# Substitutions in a nanobody against ribonuclease VapC

The target was ribonuclease VapC from Streptomycetaceae.

Target sequence: MIVADYLIDTSAVRRLLRDTALVLPWHASVEAGLVGVCPITELEILRSARNSGEAAHLDDWLGNLYLPYETDERDIRRARAVQRKLTHTGGHRAPGPSDLIIAATAERHRLALLHDDNDFEAIAKVTGQPLARVTGSLP

Starting nanobody, numbered sequentially like the target: QVQLVETGGGLVQPGGSLRLSCTASGFDFDDALMTWYRQAPGKQRELVAVISDDGDNPNYTDSVRGRFTISRDNTKNMVYLQMNSLKPEDTAVYYCNVYFGPSWGQGTQVTVSS

Here is the predicted structure of the unmutated complex.
């Protein structure tokens, strides 16, 4: 049974779709099933499809590469609690709802969040959860 | 439906050259990273080269860097792999694909042998 090390967010998925310098360092981990994805990230990626044919291809692509990790009401409650704490610490530009939910999902599943978005740095200052920036392991 | 057709393989002596071609259809080729993979008998398929959608940013694994060149022609929906200084360890079936695409062509056999 394969268990992932990372939960990938939308920003990192987009980098791996387009940046050849990032493809090679992450390829082995993705192919080995060490990278998971949650439904929020899937919805955000699929939102970019122009038609149903493109959506089906993206859906197949996501399912072939990433292990699915579920999001549930616990992650929504945690996201809300984290948002409240960010407001108290002067988080004037609070991370968006999807970032908060993705981060909560990664935290509950004990996965490092694989990202390319500074908003997750702000979340992790509150939660202490492990992060990996997709650019941070370039050879 | 995605279709990938690889051609250009053959038998060649060590030090020789081959040029592989791939025609691709059924997806937005102009917006896709394209790749070459290879699979030797009894081994897992491995990534060899990748090229950006505009063709300006190729990248390679260390085993082929300096010997292989990936390129693409977006007007013809084609991707190429120029293989120079071929070695016996390059013997494999070669496949093109969109990066992380689930569909595979039949591949083209490259055999490097005296």
């Amino acid at each position: 049974m394969i268990v992932a090390d990372y939960l990938i967010d939308t920003s990192a998925v987009r980098r791996l779709l387009r940046d050849t310098a990032l493809v090679l360092p992450w390829h082995a981990s993705v192919e080995a099933g060490l990278v998971g994805v949650c439904p929020i990230t899937e919805l955000e990626i699929l939102r970019s499809a122009r038609n149903s044919g493109e959506a089906a291809h993206l859906d197949d692509w996501l399912g072939n590469l990433y292990l699915p990790y579920e999001t549930d009401e616990r992650d929504i409650r945690r996201a809300r609690a984290v948002q409240r704490k960010l407001t108290h610490t002067g988080g004037h530009r609070a991370p968006g709802p999807s970032d908060l939910i993705i981060a909560a999902t990664a935290e509950r599943h004990r996965l490092a969040l694989l990202h390319d978005d500074n908003d997750f740095e702000a979340i992790a200052k509150v939660t202490g959860q492990p992060l990996a920036r997709v650019t941070g392991s370039l050879p | 439906q995605v279709q990938l057709v690889e051609t250009g393989g053959g038998l060649v002596q060590p030090g020789g050259s081959l040029r592989l071609s791939c025609t691709a259809s059924g997806f937005d080729f102009d917006d896709a990273l394209m790749t070459w993979y290879r699979q030797a008998p009894g081994k897992q398929r491995e990534l060899v080269a990748v090229i950006s959608d505009d063709g300006d940013n190729p990248n390679y694994t260390d085993s082929v860097r300096g010997r292989f060149t990936i390129s693409r022609d977006n007007t013809k929906n084609m991707v190429y792999l120029q293989m120079n200084s071929l070695k016996p360890e390059d013997t494999a079936v070669y496949y093109c694909n969109v990066y992380f695409g689930p569909s595979w062509g039949q591949g083209t056999q490259v055999t490097v042998s005296s």

All structures and effects on binding reported here came from computation, not experiment.

## Round 1: D31E

Binder Asp31, in CDR1, only grazed target Arg18. Lengthening it to glutamate left predicted binding level with the reference, meaning the best design so far, here the starting nanobody. Glu31 brushed target Arg50 instead, apparently trading one marginal contact for another. Only improvements were carried forward, so it was dropped.

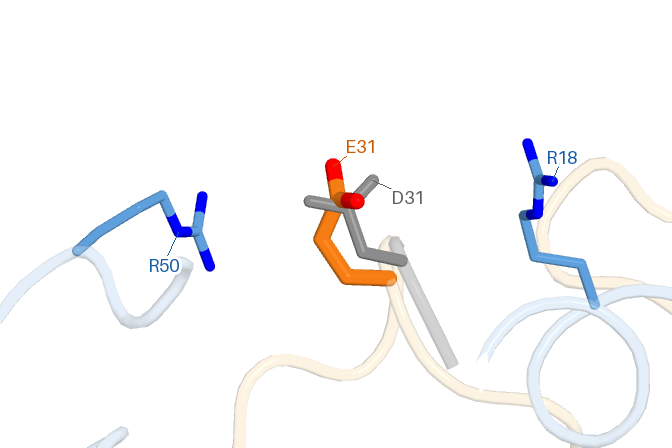
D31E beside target Arg18 and Arg50, with the old side chain gray, the new one orange and target residues blue. Throughout, dashed lines are the polar contacts of just the one model drawn; the text follows the consensus of the predictions, so the two can differ.

## Round 2: V50I

Val50, in the binder's CDR2, rested against target Thr20. By the model's reckoning, V50I bound as well as the reference. Isoleucine also reached target Val23 and Leu24, and binder Tyr99 met target His27. The site seemed to have room for an extra carbon without rewarding it.

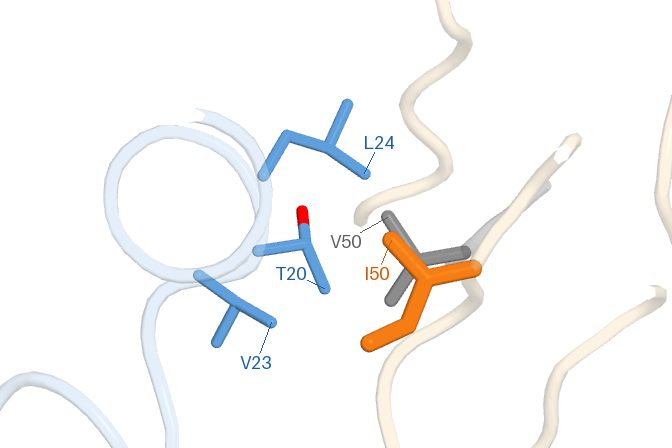
V50I with target Thr20, Val23 and Leu24.

## Round 3: F100E

Binder Phe100, in CDR3, lay against target His27, Val30, Trp61 and Leu65, with a backbone hydrogen bond to Trp61. Set against the reference, F100E was inferior in predicted binding. Glutamate kept only the Leu65 contact, probably because a charged carboxylate suits this largely nonpolar patch poorly.

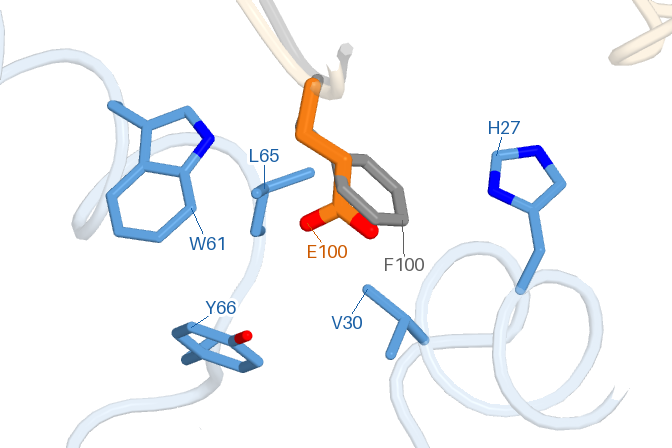
F100E with target His27, Val30, Trp61, Leu65 and Tyr66.

## Round 4: N59S

Binder Asn59, in CDR2, touched target Thr20 and Leu24. With serine there, predicted binding stayed put. The shorter residue retained only Thr20, suggesting that the Leu24 contact was dispensable, although contacts elsewhere also shifted and may have compensated.

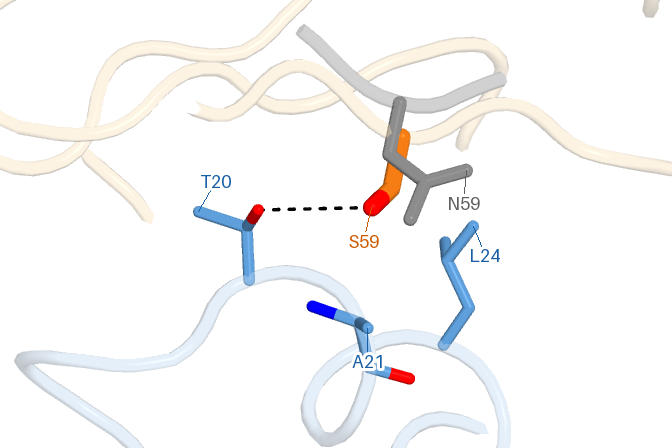
N59S with target Thr20, Ala21 and Leu24.

## Round 5: N59M+F100I

This round replaced both binder Asn59, beside target Thr20 and Leu24, and binder Phe100, on the patch around target Trp61. The model rated the variant a far weaker binder than the reference. It could not be placed reliably on the target. Losing a polar amide and an aromatic ring together may have been too disruptive, but neither substitution was tested alone.

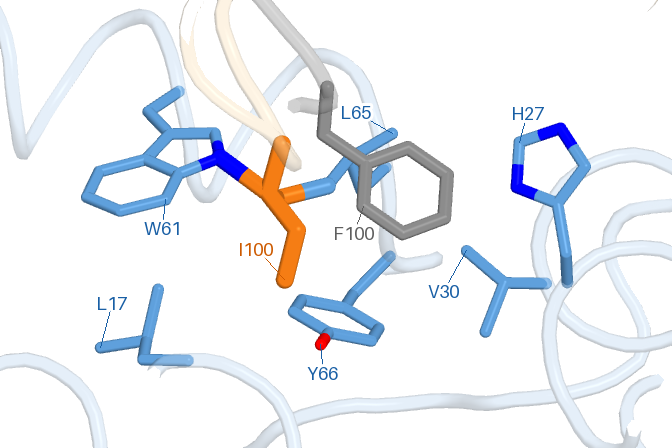
F100I, one of the pair, with target Leu17, His27, Val30, Trp61, Leu65 and Tyr66.

## Round 6: I51T

Binder Ile51, in CDR2, made only glancing contact with target Thr20. Compared with the reference, I51T was about equal in computed binding. Threonine touched Thr20 just as lightly, so this side chain probably contributed little to the interface.

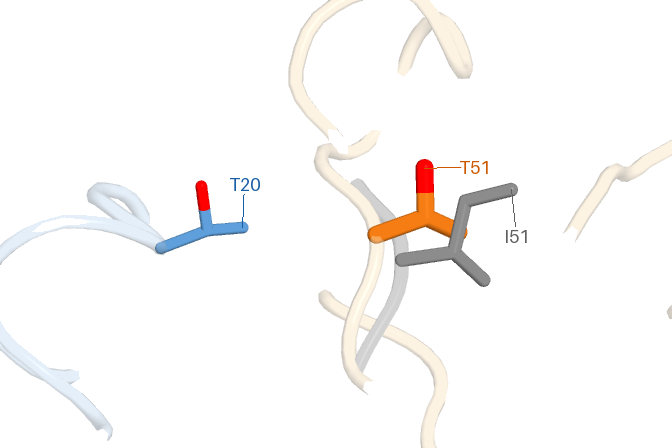
I51T with target Thr20.

## Round 7: Y99F

Binder Tyr99, in CDR3, leaned on target Val23 and hydrogen-bonded to that residue's backbone, while its own backbone bonded to target Trp61. On removal of the hydroxyl, predicted binding held steady. Phe99 kept the backbone bond and packed against both Val23 and Trp61, which suggested that the hydroxyl was not needed.

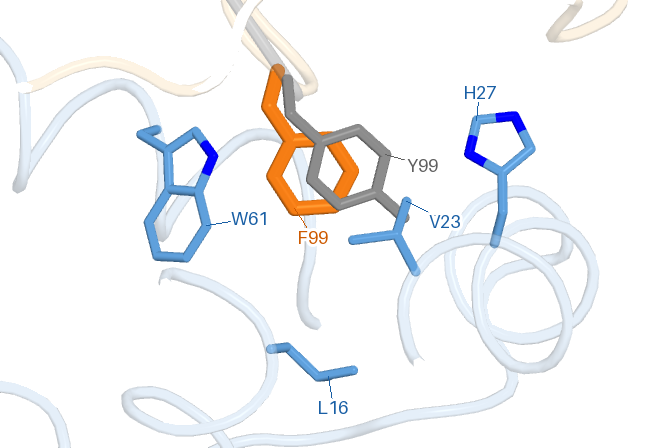
Y99F with target Leu16, Val23, His27 and Trp61.

## Round 8: D53Y

Binder Asp53, in CDR2, formed a salt bridge with target Arg18. As modelled, D53Y was as good a binder as the reference. Tyrosine found no lasting partner, and binder Leu33 also lost touch with Arg18. The salt bridge was apparently worth little, as is common where water competes for the charges.

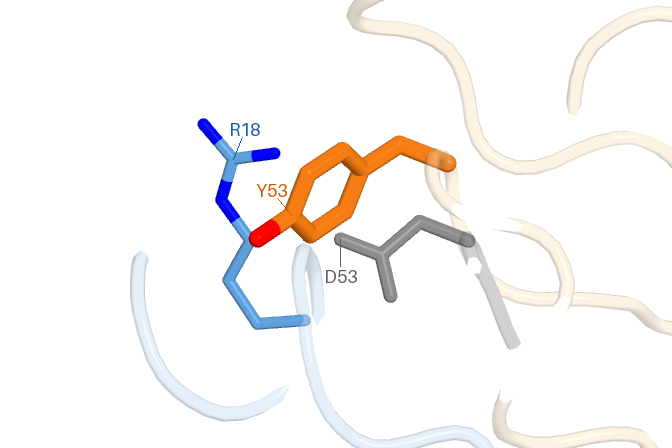
D53Y with target Arg18.

## Round 9: L33Y

Binder Leu33, in CDR1, was packed against target Leu17 and Arg18. Next to the reference, L33Y proved far inferior in predicted binding. No dependable model of the complex emerged, so the cause could only be inferred: a bulky ring with a polar tip may not fit where leucine sat.

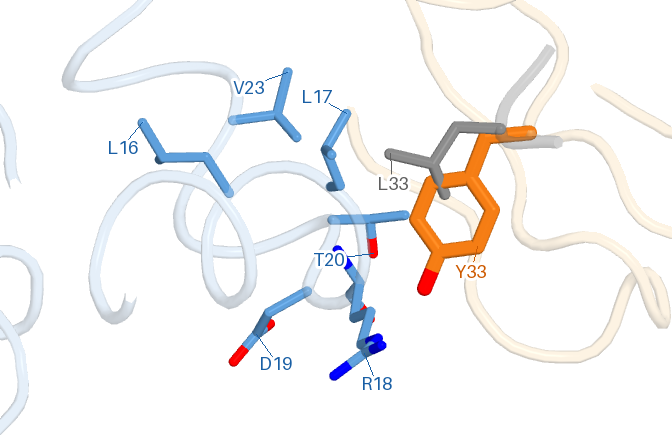
L33Y with target Leu16 through Thr20 and Val23.

## Round 10: L33E+S52A

Binder Leu33, the partner of target Leu17 and Arg18, was changed along with Ser52, a CDR2 residue that skimmed target Thr20. Predicted binding fell sharply. The binder's placement was again uncertain. A charge at a nonpolar packing site was a plausible cause, given the sensitivity of position 33 to tyrosine, but S52A could have contributed.

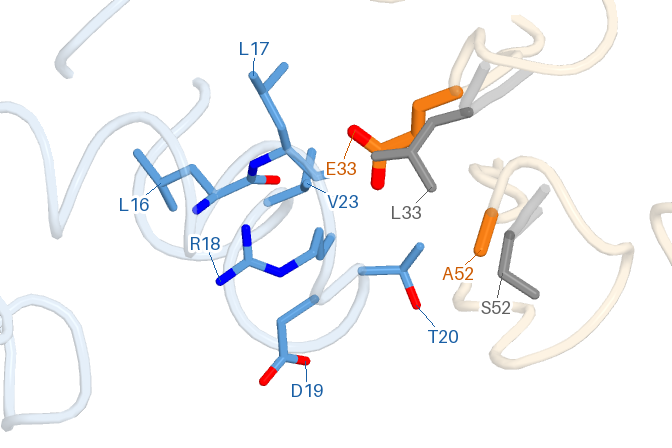
L33E+S52A with target Leu16 through Thr20 and Val23.

## Round 11: V50S

Binder Val50, which lay on target Thr20, became serine. The model judged this variant a weaker binder than the reference. It yielded no trustworthy contacts. Since isoleucine had been tolerated, the position probably needed nonpolar bulk that a small, polar serine could not supply.

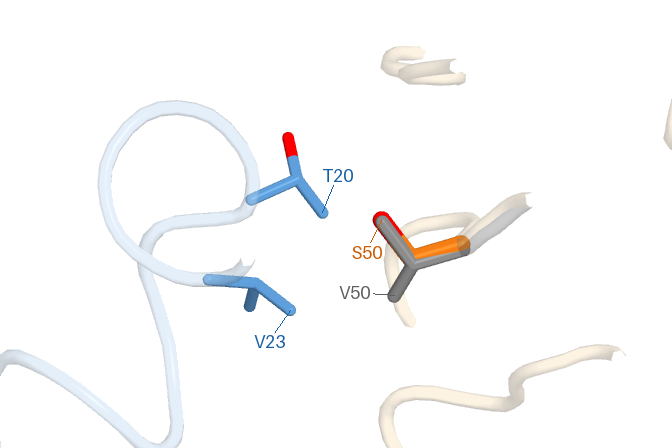
V50S with target Thr20 and Val23.

## Round 12: F100V

Valine replaced binder Phe100, which spanned target His27, Val30, Trp61 and Leu65. In predicted binding, the variant was indistinguishable from the reference. Val100 touched only Trp61, while binder Leu33 gained target Thr20. Taken with F100E, this suggested that nonpolar character mattered more than size, and it cautioned against blaming isoleucine alone in round 5.

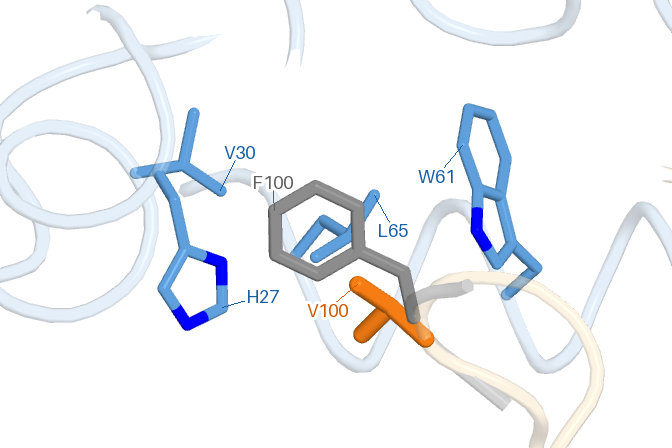
F100V with target His27, Val30, Trp61 and Leu65.

## Round 13: A32Y

Binder Ala32, in CDR1, had no consistent contact with the target. With tyrosine in its place, predicted binding went up, and A32Y replaced the starting design as the reference. Tyr32 only brushed target Glu54, too little to explain the gain. The ring may have filled space at the edge of the interface or steadied its loop.

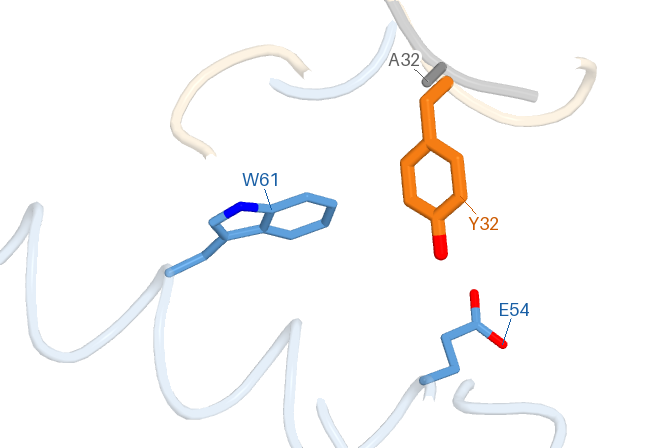
A32Y with target Glu54 and Trp61.

## Round 14: Y99L

In the new reference, binder Tyr99 rested on target Val23. By the model's estimate, Y99L was the stronger binder, and it was carried forward with A32Y. Leu99 contacted target Leu17 as well as Val23, and its branched side chain may have fitted these aliphatic residues better than a flat ring.

Changes elsewhere could also have counted. Binder Tyr37, in the framework, traded packing on target His27 for a hydrogen bond to target Glu31. Target Thr20 gained a hydrogen bond from binder Asn59 and contact with binder Leu33, while binder Leu47 and Val50 lost target Leu24.

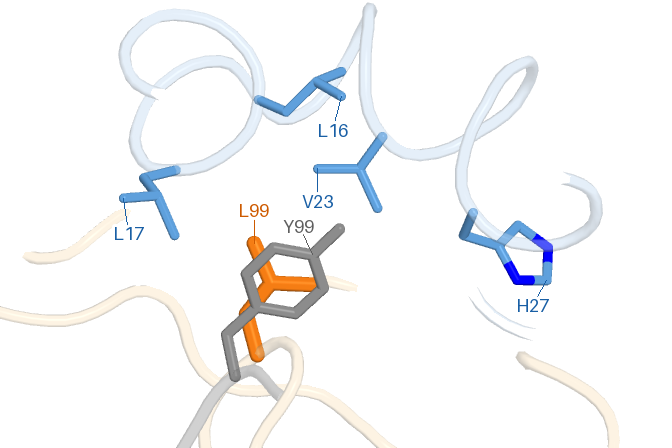
Y99L with target Leu16, Leu17, Val23 and His27.

## Round 15: V50G+N57R

In the binder's CDR2, Val50 now touched target Thr20 and Val23, and Asn57 made a backbone hydrogen bond to Thr20. Weighed against the reference, the double variant showed far inferior computed binding. No bound arrangement could be assigned with confidence. Removing the valine side chain was a likely cost, in line with V50S, but the effect of the long, charged arginine could not be separated from it.

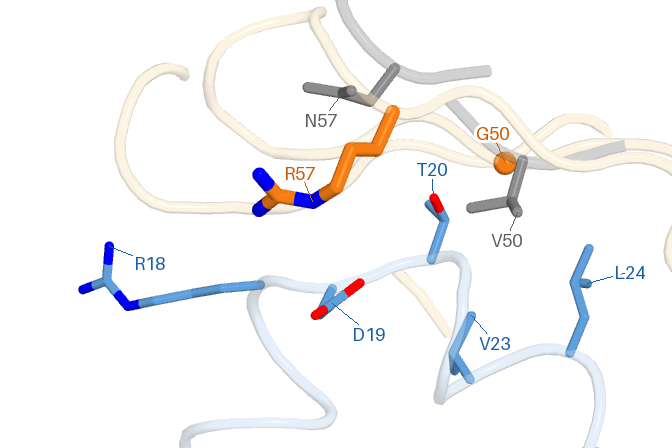
V50G+N57R with target Arg18, Asp19, Thr20, Val23 and Leu24.

## Round 16: D53E

Binder Asp53, still paired with target Arg18, was extended to glutamate. Predicted binding stayed about where it was. Glu53 preserved the salt bridge. As neither keeping nor breaking this pair had mattered much, the position appeared permissive.

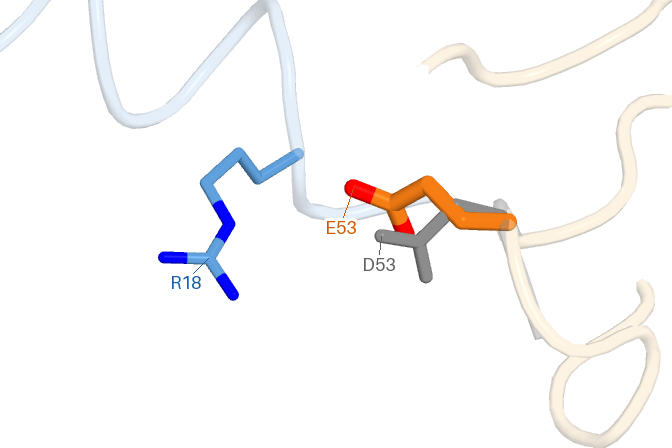
D53E with target Arg18.

## Round 17: I51L

Binder Ile51, just within reach of target Thr20, became its isomer leucine. The model put this variant's binding on a par with the reference. Leu51 stayed peripheral, as threonine had. Elsewhere, binder Tyr32 hydrogen-bonded to target His57 and binder Leu47 regained target Leu24, while binder Asp28 lost a salt bridge to target Arg50. These shifts may have been minor or have cancelled out.

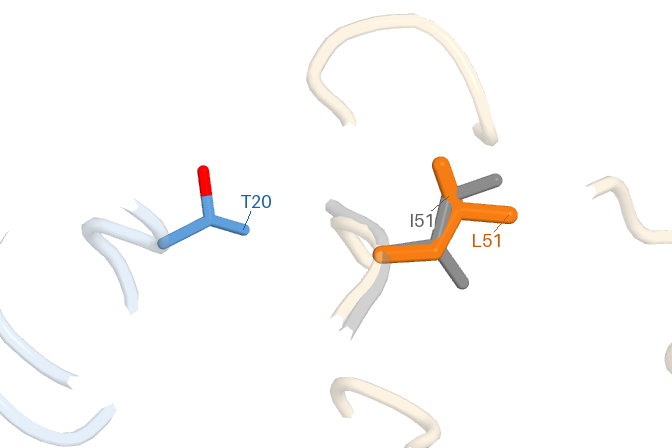
I51L with target Thr20.

## Round 18: D28T+P102G

Binder Asp28, in CDR1, formed a salt bridge with target Arg50, and binder Pro102, in CDR3, sat against target Asn64. Set against the reference, the variant was superior in predicted binding, and both substitutions were kept.

Thr28 merely grazed target Asn51, and Gly102 had no stable contact. However, binder Leu99 gained target Trp61 and binder Phe100 gained target Val23. Against that, binder Asp31 came near the like charge of target Glu54, and binder Tyr32, Leu33 and Val50 lost packing on target Trp61, Thr20 and Val23, respectively. A flexible glycine may have let CDR3 settle onto the nonpolar surface, but neither substitution could be credited alone.

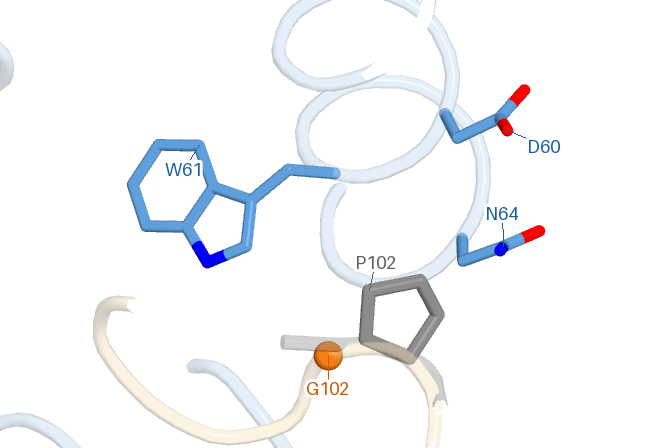
P102G, one of the pair, with target Asp60, Trp61 and Asn64.

## D28T+A32Y+Y99L+P102G

The best design carried these four substitutions. It was predicted to bind far better than the starting nanobody, and its interface was modelled with confidence.

Final sequence: QVQLVETGGGLVQPGGSLRLSCTASGFTFDDYLMTWYRQAPGKQRELVAVISDDGDNPNYTDSVRGRFTISRDNTKNMVYLQMNSLKPEDTAVYYCNVLFGGSWGQGTQVTVSS

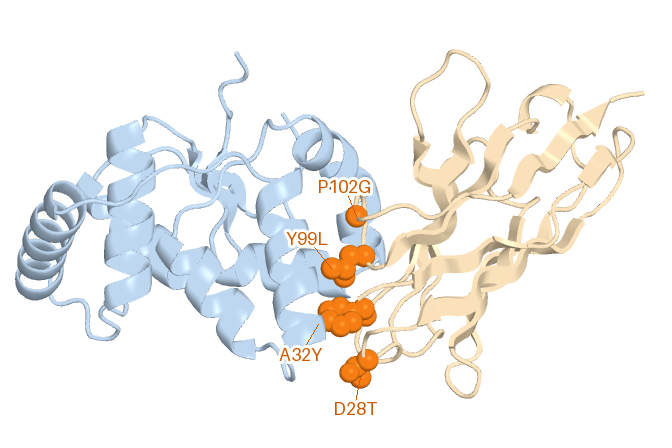
The final complex, with the target pale blue, the binder pale orange and side chains that differ from the start as orange spheres.

## What the predictions favored

The predictions favored nonpolar side chains against the target's helical surface around Leu17, Val23, Val30, Trp61 and Leu65. At binder position 99, leucine was preferred to tyrosine, whereas phenylalanine only matched tyrosine. Position 100 accepted phenylalanine or valine, position 50 accepted valine or isoleucine, and position 33 did best with its original leucine. Tyrosine at 32 and the pairing of Thr28 with Gly102 also helped, for less clear reasons.

Polar contacts surrounded this core in the final model: binder Asn57 and Asn59 bonded to target Thr20, binder Tyr37 to target Glu31, and binder Asp31 and Asp53 to target Arg50 and Arg18, respectively. Single substitutions at 31, 51, 53 and 59 had changed little, so these positions appeared to allow some freedom.

The predictions argued against glutamate at 100, serine at 50 and tyrosine at 33, and against the pairs N59M+F100I, L33E+S52A and V50G+N57R. Every one of these altered binder position 33, 50 or 100, where the favored choice was a nonpolar side chain that fitted the available space.